The target is UPF0178 protein DCR13_04170 from Gammaproteobacteria: MIIWVDADACPKPIKAILIRNAQKRHIDTYFIANHSVSLPPSTFLKKYQVAQGFDMADNAILQRLQAGDILVSQDIPLAAEAITIGAQVITPRGERYTEDNIAMALSQRNAMTALRDLGVVTGGVKAFSQIDSKRFADNLTLLFNQHQL

The starting antibody Fv, with its heavy chain (HC) and light chain (LC) each numbered sequentially: VH: DVQLQESGPSLVKPSQTLSLTCSVTGDLKFLGIWSWIRKFPGNRLEYMGYVTSLGLIYYNPSLKSRISITRDTSKNQYYLDLNSVTTEDTATYYCANLQNDYWGQGTLVTVSA VL: DIVLTQSPATLSVTPGNSVSLSCRASQSVDDDLHWYQQKSHESPRLLIKYATTLESGIPSRFSGSGSGTDFTLSINSVETEDFGMYFCQQNINFPTTFGGGTKLEIK

Computed backbone of the complex, before any changes:
């Protein structure tokens, strides 16, 4: 099992949680970004810097992702692809995407994008908070328990 | 289990479009990415691109102006079109799901006048 | 693109002897290097993933080592079924690239 992190939009608290769990549990964890990612020295922490460009990080993740891996990403279209591969998806805010809920998540995302393009909804998301960090940590632990880690 | 089979013409004339079909049978659960790879005379392998079962496509930049990869999920078929071929496109063409190490048998396509 | 250089191009060996095949990358690929075997008239088969991890069903006489730019595939006590082509592949940067291959043949 490998953890793949879409690091271009990964909050610092989530990065810290991932770093601690990779070292504690001895899980290979790859941070994929179009910028340099600062990581402590560890054989379990790896980074790949991709070229800047639309979908470059997504392509890098999809080409490596295998069934049973974990994807950390907020990109709902990428999550849908990951689920067809048999990976498990958790967002930086701690939401799990599965076969059962991904179609609804895509539909809601597409509806919100259309409303924003029309100017009906002004585009702010809630600020990232300690509640988000706790939910992520708790749900990540549940994923590890399902794999008996 | 899972079987992949390439089909299409074995001879294509220069400047024409090379068109191949990958037919997939068996248990396709978790097989979401379908790649095309070719092997040139002299054993050089080149990754050409992929299509996902959901329709996401990515092409090797060296081929981007000439390549098209499409799918028909109702038939479990994946298609390669390579435009404006030259003799340098002579190769054995494979379809594959690399994540699970599934490969077709390969089909030799010769580009010759 | 990342260039993978395999050496030697051809390696002749008597069955029962051990061999090592080399793959060198033009830039670091960390551990994202994989080894394939291709026998005559067959499709490629994955042997080693992430430089050192033996794929399920592959005989333990195969092993991989290295990281960064220099990698080795080792075959202890070569068997007649092992003759064919061997390719390394990097997947750290798209497009994925392959080495030029090493032909393992009977001496």

All structures and binding outcomes here are computed predictions, not measurements.

Problem: HC F30 rests on target I85 and G86, HC Y58 lies against target N59, and LC T96 makes no lasting contact. What do HC F30L, HC Y58D and LC T96P do together?

Solution: The predicted loss is large, and the starting design remains the incumbent. No reliable complex emerges, so the three replacements cannot be judged separately.

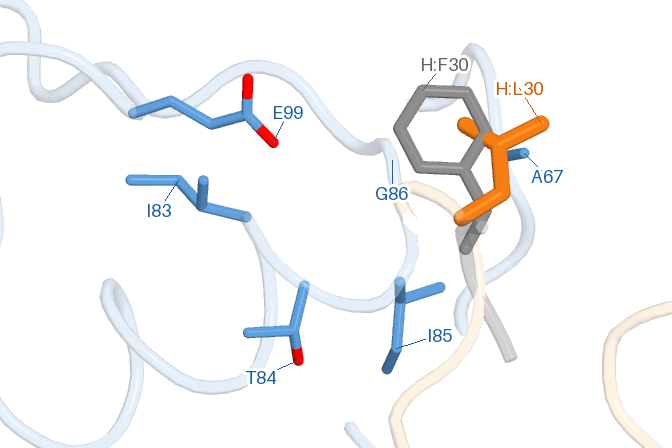
HC F30L near target I85 and G86, with the old side chain gray, the new one orange and target residues blue. These views use one predicted model apiece and draw its polar contacts as dashes; a bond that most other predictions lack is treated as absent in the text.

Problem: HC L54 sits against target A80, E81 and T84, while LC N91 hydrogen-bonds with target Q63 and R64. How does a design with HC L54F and LC N91V fare?

Solution: It is predicted to bind much more weakly, with no clear placement. The ring may fit the target helix poorly, or valine's inability to form a side-chain hydrogen bond may matter.

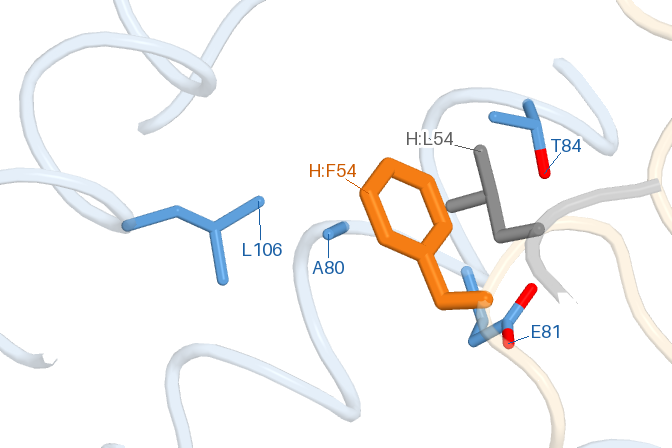
HC L54F beside target A80, E81 and T84.

Problem: In CDR-H2, HC T52 hydrogen-bonds to target E81, and HC L56 leans on the same glutamate. What follows from HC T52S and HC L56R?

Solution: This design is predicted to bind more tightly and becomes the incumbent, carrying both replacements forward. HC S52 keeps the hydrogen bond. HC R56 forms salt bridges with target D55, D58 and E81 and lies along L62. A positive charge probably suits this acidic patch better than leucine does, though serine may contribute too.

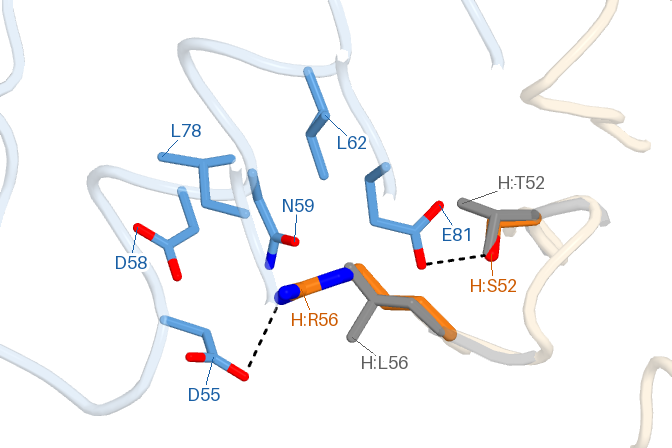
HC L56R and HC T52S with target D55, D58, L62 and E81.

Problem: HC L54 covers target A80, E81 and T84. LC K49 grazes target Q66, and LC Y50 grazes target W4, Y30, Y48 and R64. What comes of HC L54I, LC K49A and LC Y50F?

Solution: A large loss is predicted, and no dependable structure results. Since the LC contacts are faint, one suspect is isoleucine's different branching at HC 54.

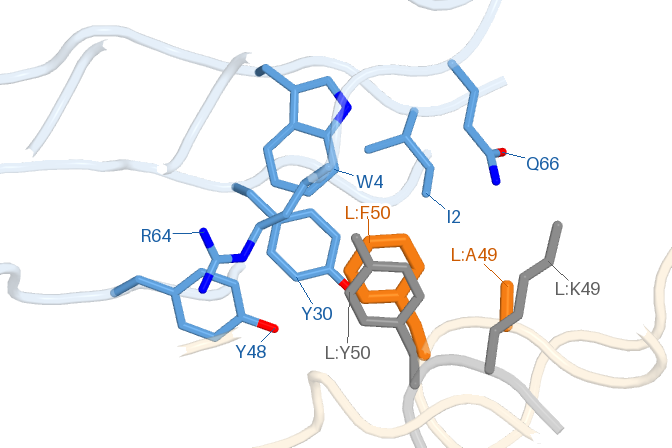
LC Y50F and LC K49A near target W4, Y48, R64 and Q66.

Problem: HC F30 lies on target A67, I85 and G86, and HC L54 on target A80, E81 and T84. How do HC F30L and HC L54Y compare?

Solution: Binding is predicted to be weaker. HC L30 only brushes target T84. HC Y54 keeps leucine's partners, reaches target L106 and adds a backbone hydrogen bond to E81, but hydrogen bonds from HC Q99 to target Q66 and LC D31 to target Y48 disappear. The larger ring may shift the antibody at a cost to distant contacts.

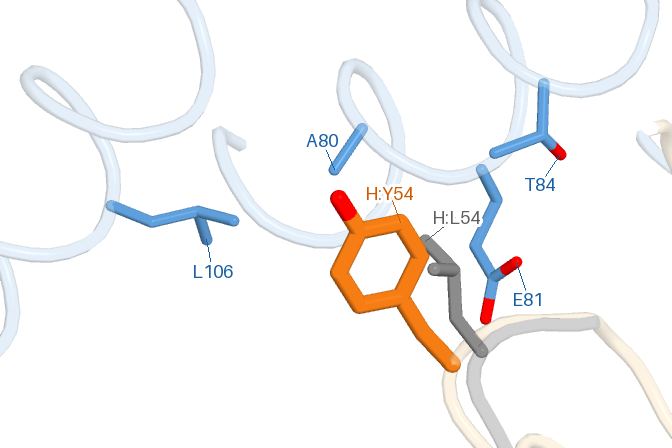
HC L54Y with target A80, E81, T84 and L106.

Problem: HC Q99, in CDR-H3, hydrogen-bonds to the backbone of target L62 and L65, and through its own backbone to Q66. LC Y50 meets the target only lightly, around Y48. What about HC Q99T with LC Y50I?

Solution: Predicted binding is about the same, and the incumbent stays. HC T99 gives up the bonds to target L62 and L65 but keeps the one to Q66 and nestles against it, perhaps in compensation. LC I50 merely skims target Y30.

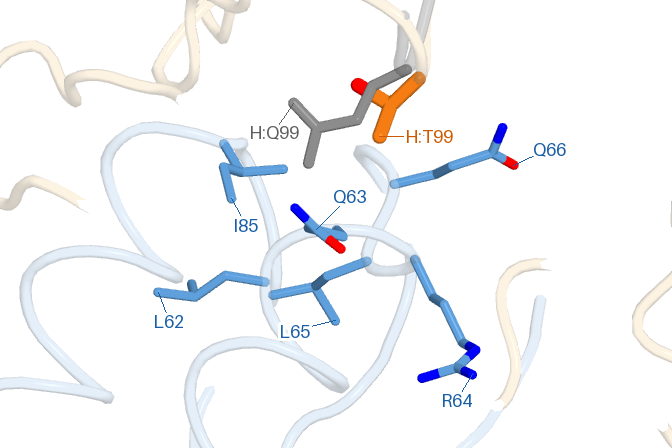
HC Q99T beside target L62, L65 and Q66.

Problem: HC F30 contacts target A67, I85 and G86, and HC L31 grazes T84. LC D32 touches target Y48 and pairs with R64. What do HC F30Y, HC L31G and LC D32E change?

Solution: Little changes in predicted binding, and none is kept. HC Y30 holds the same patch, and HC G31 bonds backbone to backbone with target T84. LC E32 retains the salt bridge and adds a hydrogen bond to target Y48, while LC D30 loses touch with that tyrosine. Preserving the ring and the charge likely preserves the fit.

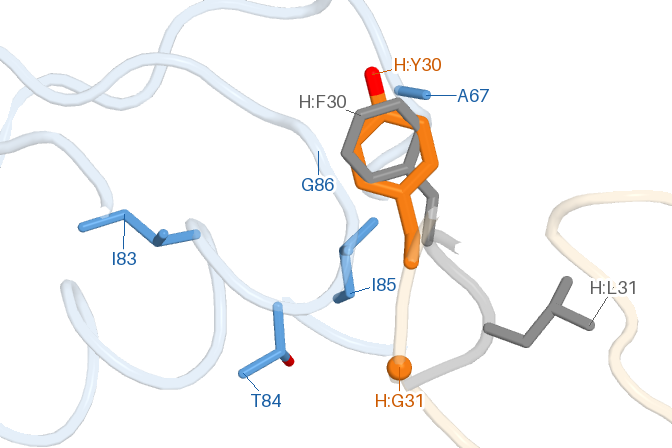
HC F30Y and HC L31G near target A67, T84, I85 and G86.

Problem: HC F30 sits on target A67, I85 and G86, HC I33 brushes L62 and I85, and HC S52 bonds to E81. How do HC F30I, HC I33A and HC S52L perform?

Solution: The design is predicted to bind far more weakly and finds no settled position. Trading a hydroxyl for a bulky nonpolar group beside target E81 is a plausible cause, though it is not isolated.

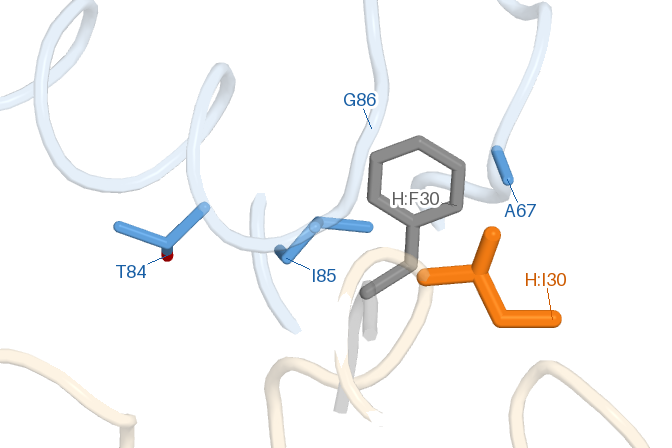
HC F30I beside target A67, I85 and G86.

Problem: HC F30 rests on target A67, I85 and G86, while HC Q99 bonds with target L62, L65 and Q66. What is the effect of HC F30R and HC Q99N?

Solution: The prediction is essentially unchanged, so the incumbent holds. HC N99 reproduces glutamine's hydrogen bonds with a shorter amide. HC R30 still lies on target I85 and G86 and adds a salt bridge to target E99, suggesting that this position needs no ring.

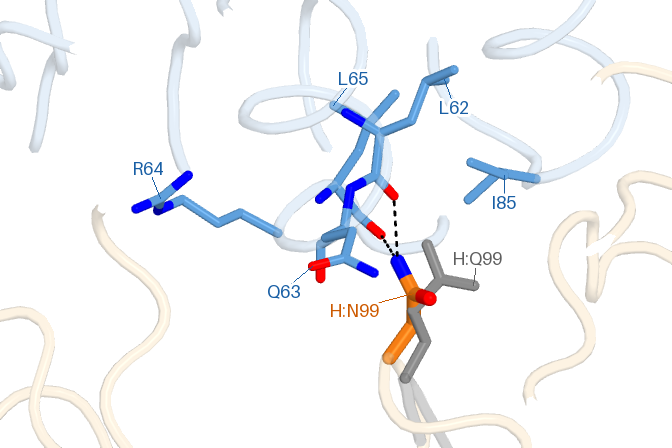
HC Q99N with target L62, Q63 and L65.

Problem: HC G32 skims target T84 and I85, HC R56 pairs with target D55, D58 and E81, and LC F94 lies on target N59 and Q63. What happens with HC G32L, HC R56L and LC F94Y?

Solution: The result is a large predicted loss, without a credible complex. Leucine cannot make arginine's salt bridges, but the starting design docks with HC L56, so crowding at HC 32 may add to the damage.

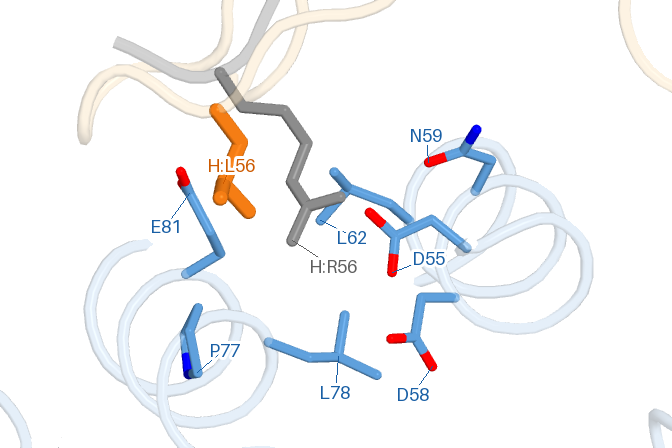
HC R56L among target D55, D58, L62 and E81.

Problem: HC F30 covers target A67, I85 and G86, and HC R56 spans the acidic patch and L62. Where do HC F30L and HC R56A lead?

Solution: Much weaker binding is predicted, with no well-defined arrangement. HC F30L appears earlier in an intact complex, so suspicion falls on alanine, which has neither arginine's charge nor its reach.

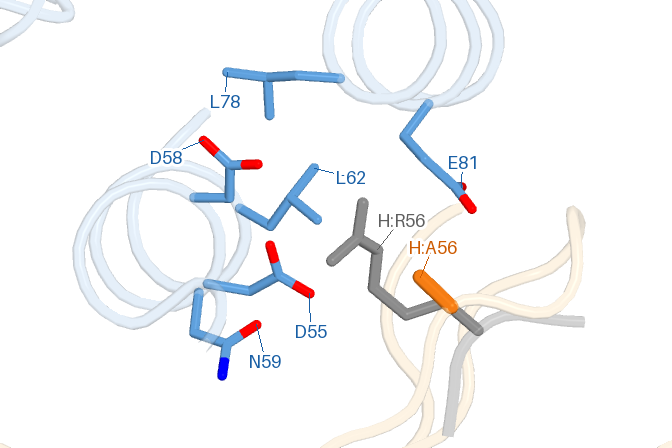
HC R56A among target D55, D58, L62 and E81.

Problem: HC S52 bonds to target E81. LC D31 pairs with target K46 and bonds to Y48, which LC I92 also touches. What do HC S52E, LC D31E and LC I92M yield?

Solution: They give a large predicted loss and no trustworthy model of the complex. The LC replacements are chemically mild, whereas HC E52 would face target E81, making charge repulsion a likely contributor.

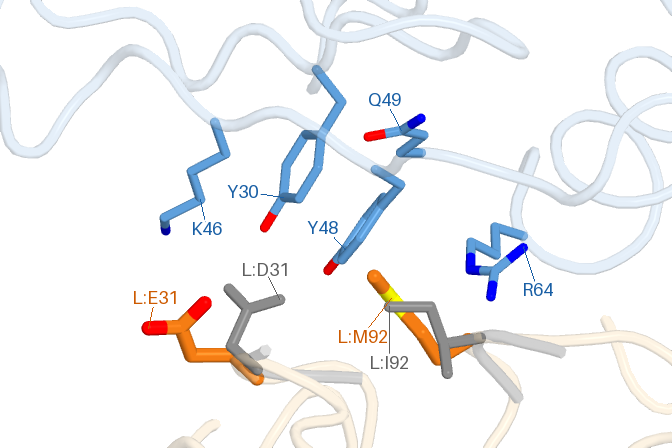
LC I92M and LC D31E near target K46, Y48 and R64.

Problem: HC S52 offers its hydroxyl to target E81, and LC F94 rests on target N59 and Q63. How does HC S52G with LC F94Y turn out?

Solution: This design is predicted to bind more weakly. LC Y94 keeps both partners and adds a hydrogen bond to target Q63, but HC G52 scarcely reaches E81. The missing serine hydroxyl seems the likelier cause.

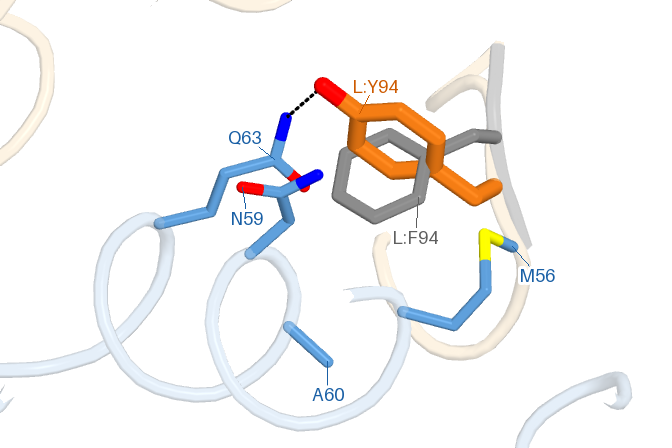
LC F94Y beside target N59 and Q63.

Problem: HC I33 brushes target L62 and I85, HC Q99 bonds with target L62, L65 and Q66, and LC T96 has no stable partner. What results from HC I33L, HC Q99N and LC T96L?

Solution: A gain is predicted, and all three pass into the new incumbent. HC L33 settles against target L62, LC L96 meets Q63, and HC N99 adds a bond to the Q63 backbone. HC R56 exchanges its salt bridge with target D58 for a hydrogen bond to N59. Since HC Q99N brings no gain alongside HC F30R, closer packing by the leucines may be what helps.

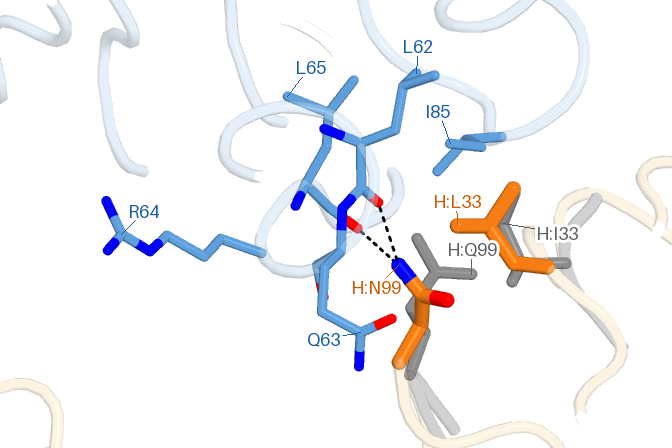
HC Q99N and HC I33L with target L62, Q63, L65 and I85.

Problem: HC F30 lies on target I85 and G86, and LC D30 on target Y48. What do HC F30G and LC D30S do?

Solution: Predicted binding holds level, and neither is adopted. LC S30 still meets target Y48, while HC G30 only skims the old patch. Apparently the ring contributes little, which suggests that earlier losses involving HC 30 owe more to the accompanying replacements.

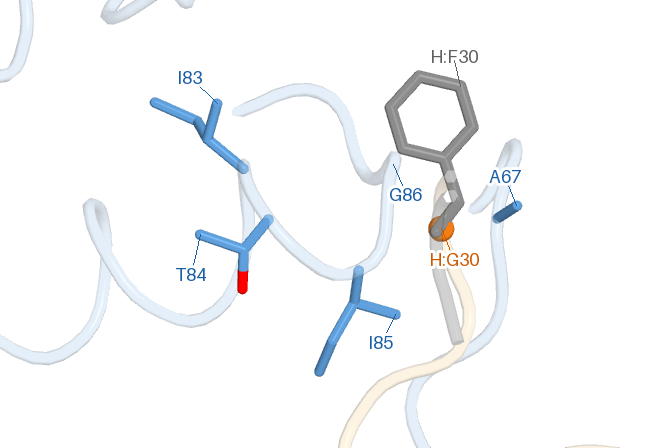
HC F30G near target A67, I85 and G86.

Problem: HC S53 grazes target T84, LC N91 grazes target Q63 and R64, and LC F94 contacts target N59 and Q63. How do HC S53H, LC N91Y and LC F94Y fare?

Solution: There is no clear predicted gain or loss, so the incumbent stands. HC H53 makes no lasting contact. LC Y91 lies on target Q63 and R64, LC Y94 hydrogen-bonds to Q63, and LC D32 loses its packing against Y48. The contacts do not explain why the additions bring no benefit.

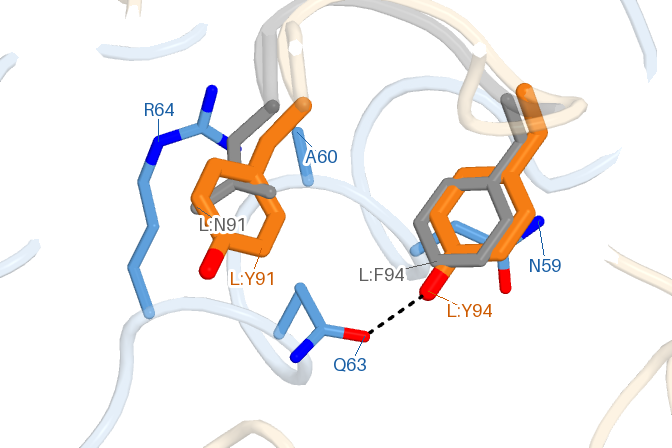
LC F94Y and LC N91Y with target N59, Q63 and R64.

Problem: HC S53 lightly meets target T84, and LC D30 rests on target Y48. What comes of HC S53A and LC D30S?

Solution: The design is predicted to bind about as well as the incumbent, which stays. HC A53 has no steady partner, and LC S30 keeps its place on target Y48. Neither the hydroxyl at HC 53 nor the charge at LC 30 appears necessary.

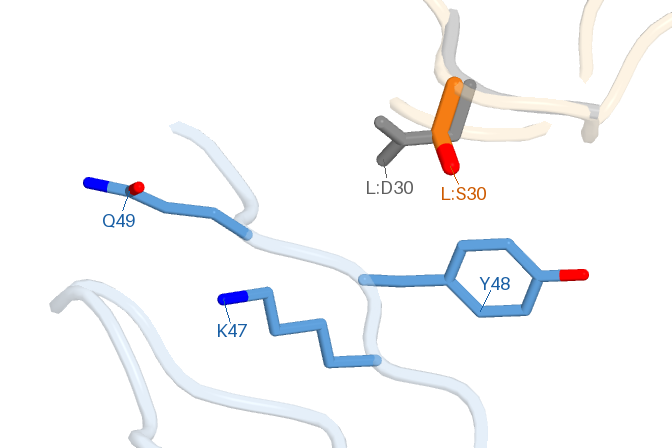
LC D30S beside target Y48.

The best design carries HC I33L, T52S, L56R and Q99N with LC T96L. It is predicted to bind much more tightly than the start, though its modelled interface is only moderately certain.

Its sequence is: VH: DVQLQESGPSLVKPSQTLSLTCSVTGDLKFLGLWSWIRKFPGNRLEYMGYVSSLGRIYYNPSLKSRISITRDTSKNQYYLDLNSVTTEDTATYYCANLNNDYWGQGTLVTVSA VL: DIVLTQSPATLSVTPGNSVSLSCRASQSVDDDLHWYQQKSHESPRLLIKYATTLESGIPSRFSGSGSGTDFTLSINSVETEDFGMYFCQQNINFPLTFGGGTKLEIK

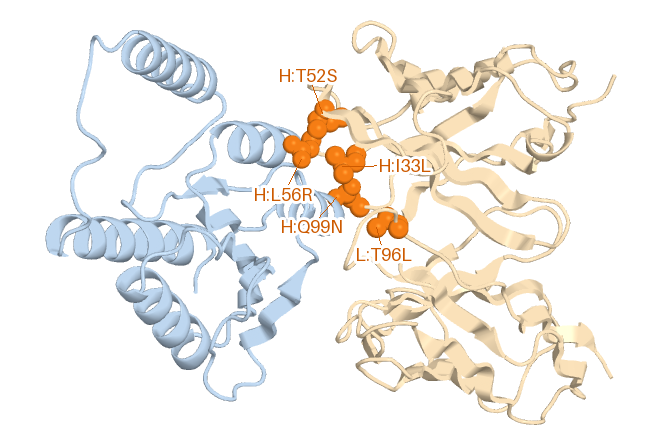
The final complex, with the target pale blue, the binder pale orange and the changed side chains as orange spheres.

The predictions favor arginine at HC 56 for the acidic patch around target D55 and E81, a small hydroxyl at HC 52 for E81, and leucine at HC 54 against A80 and T84. Around target L62 and Q63, they favor leucines at HC 33 and LC 96, an aromatic ring at LC 94, and asparagine at HC 99 to bond with the target backbone. Acidic side chains at LC 31 and 32 complement target K46 and R64 while contacting Y48. HC 30, HC 53 and LC 30 appear more forgiving.

The predictions disfavor designs that remove the charge at HC 56, put glycine, leucine or glutamate at HC 52, or swap HC L54 for isoleucine or an aromatic residue. Every design changes several residues at once, so these preferences for individual positions remain inferences.